Mutations in a nanobody against an EspG family protein

The target is an ESAT-6 protein secretion system EspG family protein from Pseudonocardiaceae.

Target sequence: MSARPDFALSAAEFDLVHDALGLGRPPFPLEVPSRGATMEERAELADEAYRALSERGLADGRRLDPGLEQLLRLLTEHDTSVDAVGHLHRPVRALAAADRNTGVLAEVAADEVSLTEIRPTALAMSIVGVLPPGEPGQLRGVSMPRDTLTRALAEDDEDPFGGDLDEEVALTRAGLPAHDAATFTELVNSRCAGGQFGVSHRSMRASTLVNWFDTNQGRYLMTSEGSWLSITPADNRRIEHRLADVLSAVA

Starting nanobody, numbered sequentially rather than by an antibody scheme: QVQLVESGGGLVQPGGSLRLSCAASGFDFELKIFERMGWFRQAPGQGLEAVAAILQISDSTYYADSVKGRFTISRDNSKNTLYLQMNSLRAEDTAVYYCAAKQFFKRDPGEDNMYWGQGTLVTVSS

This is the structural model for those sequences.
Amino acid sequence: MSARPDFALSAAEFDLVHDALGLGRPPFPLEVPSRGATMEERAELADEAYRALSERGLADGRRLDPGLEQLLRLLTEHDTSVDAVGHLHRPVRALAAADRNTGVLAEVAADEVSLTEIRPTALAMSIVGVLPPGEPGQLRGVSMPRDTLTRALAEDDEDPFGGDLDEEVALTRAGLPAHDAATFTELVNSRCAGGQFGVSHRSMRASTLVNWFDTNQGRYLMTSEGSWLSITPADNRRIEHRLADVLSAVA
Amino acid sequence: QVQLVESGGGLVQPGGSLRLSCAASGFDFELKIFERMGWFRQAPGQGLEAVAAILQISDSTYYADSVKGRFTISRDNSKNTLYLQMNSLRAEDTAVYYCAAKQFFKRDPGEDNMYWGQGTLVTVSS
Repeated sequence: MSARPDFALSAAEFDLVHDALGLGRPPFPLEVPSRGATMEERAELADEAYRALSERGLADGRRLDPGLEQLLRLLTEHDTSVDAVGHLHRPVRALAAADRNTGVLAEVAADEVSLTEIRPTALAMSIVGVLPPGEPGQLRGVSMPRDTLTRALAEDDEDPFGGDLDEEVALTRAGLPAHDAATFTELVNSRCAGGQFGVSHRSMRASTLVNWFDTNQGRYLMTSEGSWLSITPADNRRIEHRLADVLSAVA
Repeated sequence: QVQLVESGGGLVQPGGSLRLSCAASGFDFELKIFERMGWFRQAPGQGLEAVAAILQISDSTYYADSVKGRFTISRDNSKNTLYLQMNSLRAEDTAVYYCAAKQFFKRDPGEDNMYWGQGTLVTVSS
């Protein structure tokens, strides 16, 4: 890290101010606990939130800093967004959103929501920037038809939660060459951190899977697009390029 | 650590409908492609019965014969929530319903890859 955010709100401030602006529910993955058991309690808590913001120069009465209000509205009302959910040593929850003129990066960390104005063309770079640097993994990638993985895992369908499936063996029975099954299983079984990115355009979240995970030996990108599933070694630049490709495809 | 929390149970008349929800949280759910989720039920004095399951990568579904055509399993990936829509309910559907998840590709060989919720009671009675 890294640049400081343009604004930081407590989770309580975010909940109450977002609601006071009439923006509905916070967008995935920025949900925070709702405060107050009654509408009267929420109104009192909202007064407290605005007073706290005023002490920091971010509000005057119920009027927010114009920049802060603009970014909060953009999280809800935008053309394109990329969400990130994952776990390294703590939960990762972030959203990068943009219209034609402005972008915002929001991140929930601990009990705080941070907001940073970004260029509208910087969605992929900004959202990947929430991850620490990582070196590409040392094992080669593996690809397979999605149907191959589906058939392997569906061997349990008659007793969907019974027994222990040997996934590597199941993959070979489903047609994956033994070397590829061994590599895939080793990579996935060794994950110690990971997450996913989702791309949305005009309120429709793309079905393309963009997942990443870390092992002792480095970082991997896992994607599922069309009929194929792939795991490849990746640093953050490669993840960014893949997200840029998905963003282009939905535009 | 994975947590599964069910909601939506209650008392309903025969022929009625209920929608159960299961909120999932935890790090391992972020690689959802490797999981199967589902619903089990246990009627008083009976064993545990698998009701419905969904395999994340394909949306492939399983249903017990006793519920086919009446129950629908679905998942909202953006909310990490599993649903069971139960229609045309019958007295024999009365049970505690449990959400369950199975994680393929265990990270530790001795780790349990099966997670359970606490259960939600559904009573179908006049």

All structures here, and all gains, losses or ties in binding, are computed rather than measured.

The first mutant is F34→L/F104→E/R107→I, made with the starting nanobody as the reference. Binder F34, in CDR1, sits against target L149, F184, V188 and M222. In CDR3, F104 meets target L153, L165 and E167, and R107 lies beside target R191. The modelled interaction gets weaker. L34 no longer reaches target F184, while E104 loses target L165 and brings a negative charge near E167. These costs probably outweigh any relief from removing one of two neighbouring arginines.

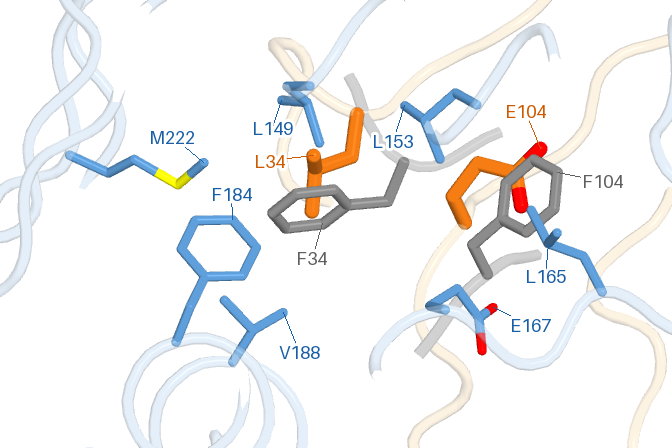
F34→L and F104→E near target F184, L165 and E167, with old side chains gray, new ones orange and target residues blue. Dashes in these pictures mark polar contacts in a single prediction; the discussion ignores those that don't recur across predictions.

In L31→E/G38→E, glutamates replace a CDR1 leucine that contacts target R191, N211 and F213 and a glycine that grazes target F161. The calculation strongly disfavors the pair. It yields no reliable binding geometry, so poor tolerance of charge beside these aromatic rings is only a plausible explanation.

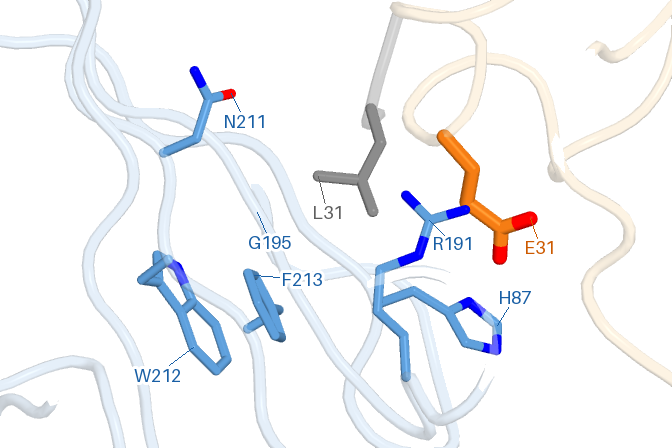
L31→E with target R191, N211 and F213.

K32→M/F104→L/F105→I alters a lysine at the edge of target Q196 and both CDR3 phenylalanines. F104 rests on target L153 and L165, while F105 nests among target L149, L171, F184, T185 and V188, its backbone hydrogen-bonded to target E167 and R191. The modelled interaction becomes much weaker, and the nanobody cannot be placed with confidence. Smaller aliphatic side chains may fail to fill the space the rings occupy.

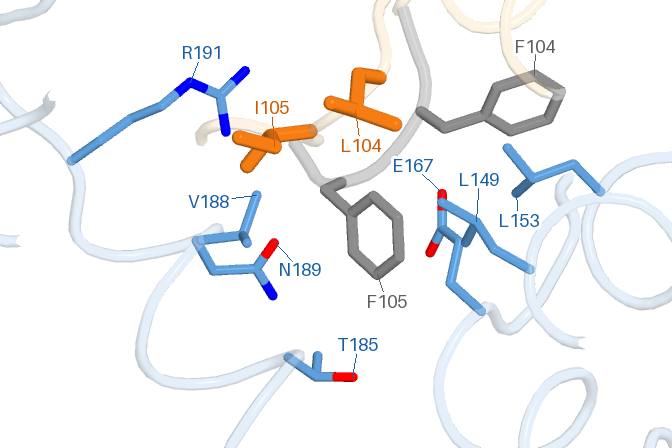
F105→I and F104→L laid onto the reference pose, near target L153, E167 and V188.

A101→I/F105→L/R107→E changes three CDR3 residues: A101 brushes target F161, F105 occupies the helical patch around target V188, and R107 flanks target R191. This mutant is heavily disfavored by the calculation. The nanobody shifts, L105 touches only target E167 and N189, and E107 forms no lasting contact despite the opposite charge of target R191. Losing the ring's hydrophobic packing is a likely contributor.

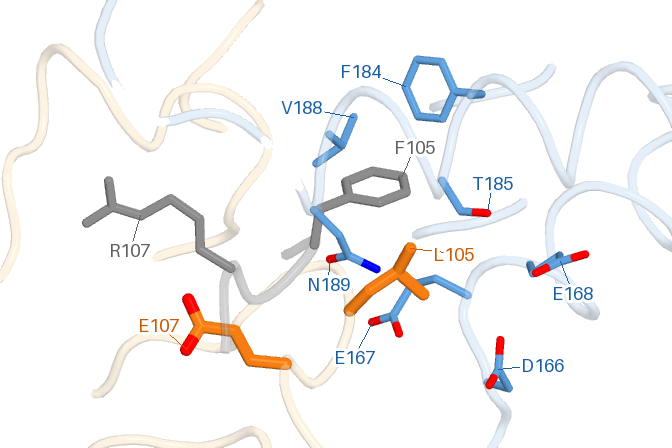
F105→L and R107→E with target E167, F184, V188 and N189.

Next comes L55→Y/I57→E/F104→W. In CDR2, L55 shares target L153 with F104, while I57 contacts target L149 and T150 and makes a backbone hydrogen bond to target R146. The result is a weaker modelled interaction, in a different pose. Y55 bonds to the backbone of target P160, W104 moves to target R191, G194, G195 and N211, and E57 lies against target L149 and M222. The larger rings may not fit the original arrangement, and a carboxylate is poorly suited to nonpolar neighbours.

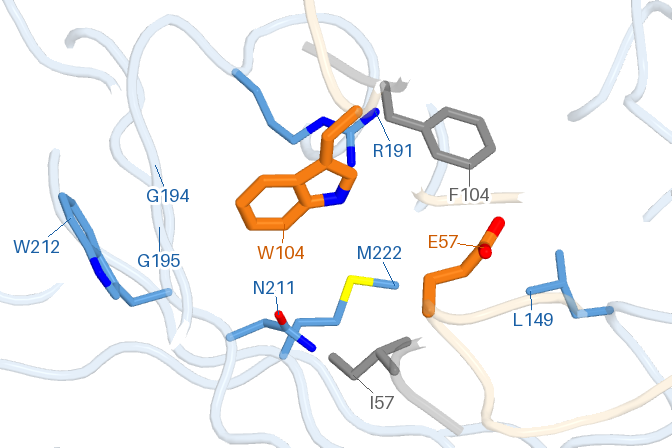
F104→W and I57→E near target L149, R191 and M222, with the old binder laid onto the new pose.

F34→W/E35→A/K106→R enlarges the ring facing target L149, F184, V188 and M222. Binder E35 has no stable partner, and K106 only skims target N189. The calculation favors this mutant, which becomes the reference. W34 keeps the same hydrophobic neighbours, A35 stays out of contact, and R106 forms a salt bridge with target D164. Fuller packing and the new charge pair could both help.

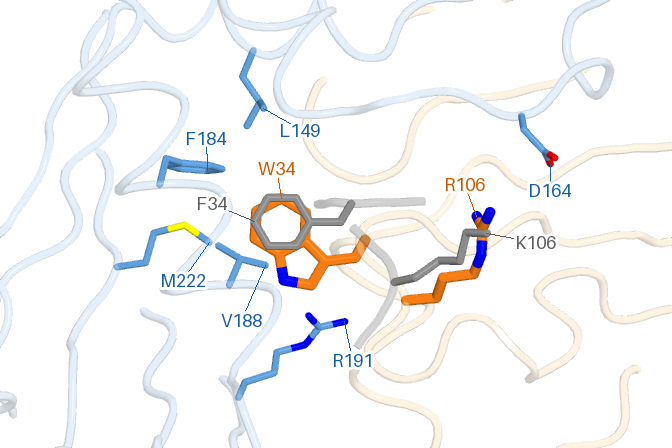
F34→W and K106→R with target L149, D164, F184 and M222.

In F27→W/E30→R/I33→T/I57→V, the outgoing F27, I33 and I57 touch target R93, N211 and L149 respectively, and E30 forms a salt bridge with target R191. The modelled interaction weakens sharply. In a shifted pose, R30 lies against target F28, W27 has no steady partner, and T33 and V57 make only glancing contact. Charge reversal near target R191 and reduced packing are both plausible causes.

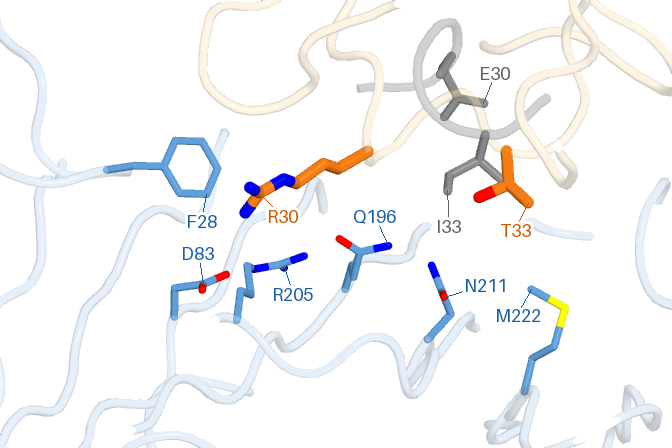
E30→R and I33→T near target F28, N211 and M222, with the old binder laid onto the new pose.

F27→V/W34→Y/F105→I/R107→K changes both aromatics that meet target F184 and V188, along with F27 on target R93 and R107, which bonds to the backbone of target R191. The calculation strongly disfavors it and finds no dependable pose. Although no single mutation can be blamed, this fits the earlier losses when binder F105 gives up its ring.

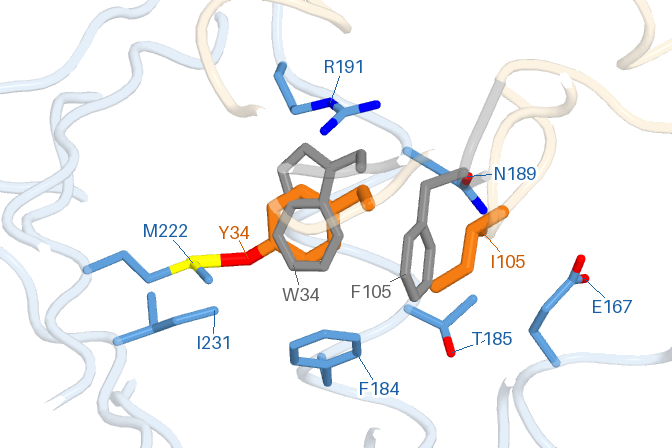
F105→I and W34→Y with target E167, F184 and M222.

With D59→G/S60→R/M114→L, the residues replaced are D59, which has no regular target contact, S60, which grazes target T150, and M114, which rests on target F161. A much weaker modelled interaction follows. The nanobody shifts, leaving R60 just within reach of target D157 and L114 of target F161. The contacts do not explain so large a loss, though glycine might loosen CDR2.

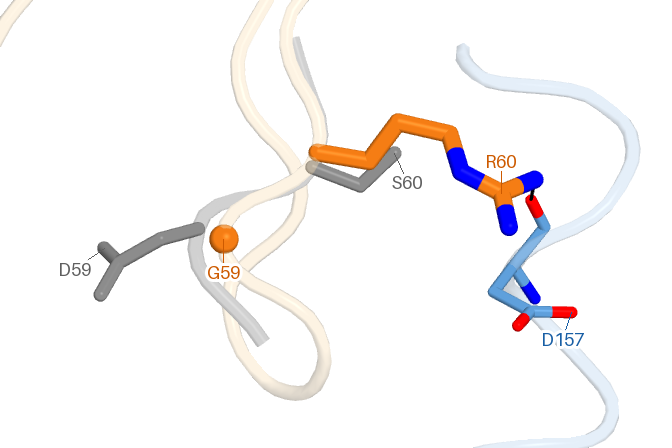
S60→R and D59→G near target D157, with the old binder laid onto the new pose.

F27→W/F29→L/S58→T involves F27 on target R93, F29 on target H87, G194 and G195, and S58, hydrogen-bonded to target T150. The modelled interaction is essentially unchanged, and the reference stays. W27 loses its contact, L29 settles against target V85, G195 and Q196, and T58 keeps the hydrogen bond. Neither phenylalanine appears essential.

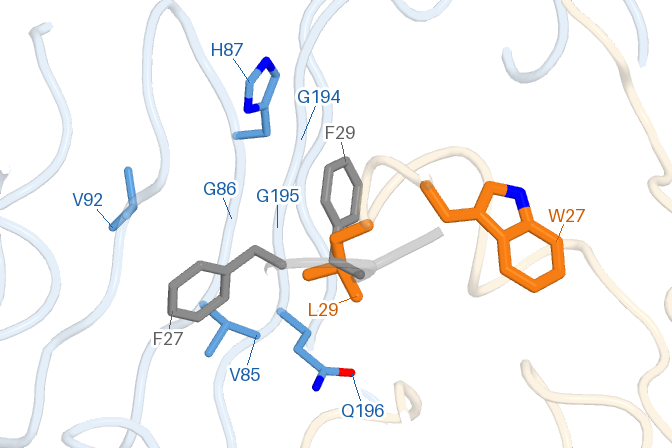
F29→L and F27→W with target V85, H87, G195 and Q196.

F29→P/K32→R/S60→R/D112→P again removes the ring beside target H87. Binder K32 contacts target Q196, S60 lightly touches target T150, and D112 has no consistent partner. The modelled interaction gets stronger, making this the new reference. P29 fits against target V85, G86 and Q196, R60 leans on target T150, and the backbone of binder E30 bonds to target R191 as their salt bridge is lost. R32 and P112 make little or no contact. The prolines may help by restraining their loops.

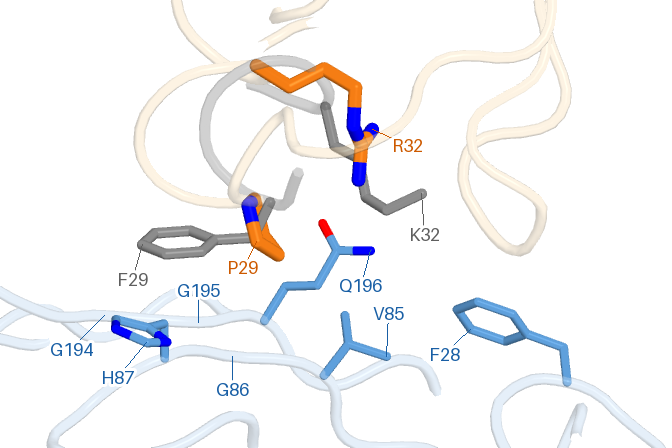
F29→P and K32→R with target V85, G86, H87 and Q196.

Q56→I/M114→L replaces two residues that lack steady target contacts in this reference. It is favored by the calculation and carried forward. L114 now meets target F161, as does binder A50, while binder D28 and E30 gain hydrogen bonds to target H87. Leucine may help enclose the target's F161 ring, although an indirect effect of I56, which has no steady contact, remains possible.

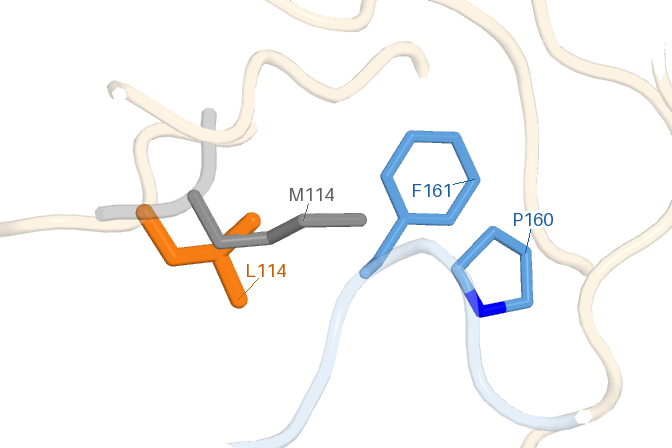
M114→L beside target P160 and F161.

In W34→Y/A100→K, the outgoing tryptophan spans target L149, L153, F184, V188, R191 and M222, and the alanine adjoins target F161. The calculation disfavors the pair by a wide margin. Y34 loses target L153 and R191, and K100 lies against target F161. The smaller ring probably covers its patch less well, while lysine brings bulk and charge to a nonpolar site.

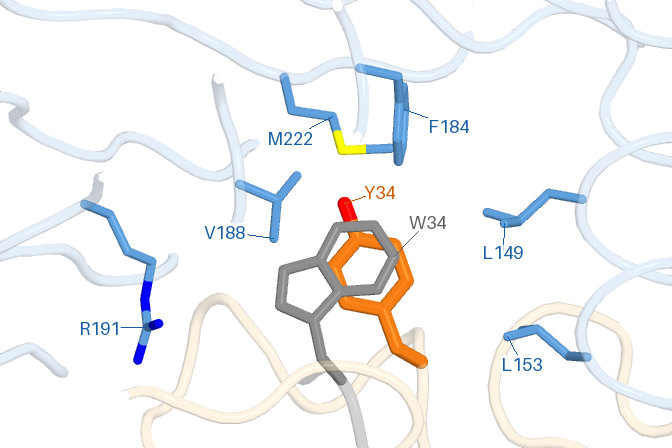
W34→Y among target L149, L153, F184, V188, R191 and M222.

R60→E/A100→K/R107→L changes residues that touch target T150, F161 and R191 respectively. The modelled interaction weakens and the pose shifts. E60 still meets target T150, and L107 contacts target L88, N189 and R191, but K100 leaves target F161 and only skirts D159 and P160. Lysine again seems a poor substitute for alanine, though it is not tested alone.

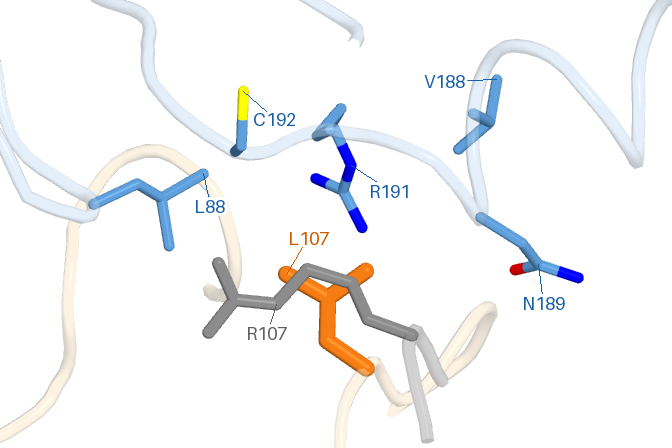
R107→L with target L88, N189 and R191.

A100→E/L114→I replaces two residues that both press against target F161. This mutant is disfavored by the calculation. Neither new side chain holds a target contact, suggesting that the site is sensitive to charge, side-chain shape or both.

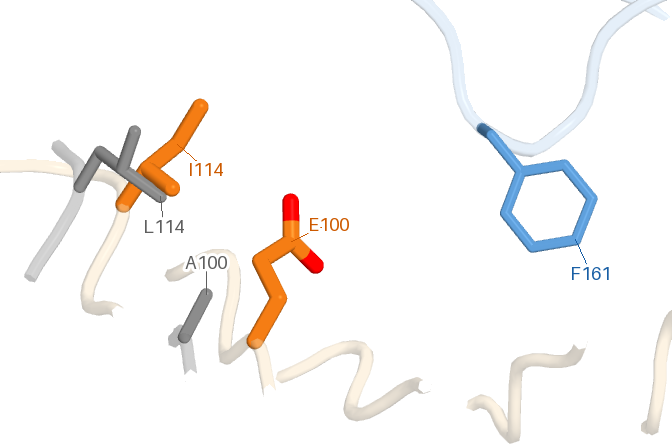
L114→I and A100→E around target F161.

The best design overall is the reference established by Q56→I/M114→L. It carries F29→P/K32→R/F34→W/E35→A/Q56→I/S60→R/K106→R/D112→P/M114→L, has a confidently predicted interface, and is strongly favored over the start by the calculation.

Final sequence: QVQLVESGGGLVQPGGSLRLSCAASGFDPELRIWARMGWFRQAPGQGLEAVAAILIISDRTYYADSVKGRFTISRDNSKNTLYLQMNSLRAEDTAVYYCAAKQFFRRDPGEPNLYWGQGTLVTVSS

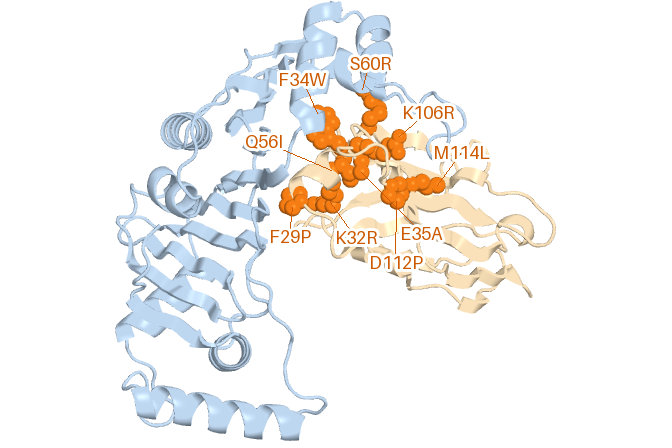
The final complex, with the target pale blue, the binder pale orange and side chains that differ from the start as orange spheres.

The predictions favor large aromatics against the target's hydrophobic helices around L153, F184 and V188: tryptophan at binder position 34 and phenylalanines at 104 and 105. They also favor a nonpolar enclosure for target F161, built from binder F40, A50, A53, A100 and L114. Around these sites, binder P29 fits against target V85 and G86, and I57 covers target L149 and M222. Hydrogen bonds come from binder D28 and E30 to target H87, from R36 to the backbone of target L153 and P160, and from S58 to target T150, where threonine also appears acceptable.

Because every mutant combines mutations, the advice for individual positions is an inference. On that footing, the predictions argue against smaller side chains at binder positions 34 and 105, acidic ones at 57 and 104 or at 31 and 38 together, a positive charge at 30, glycine at 59, and either charge at 100.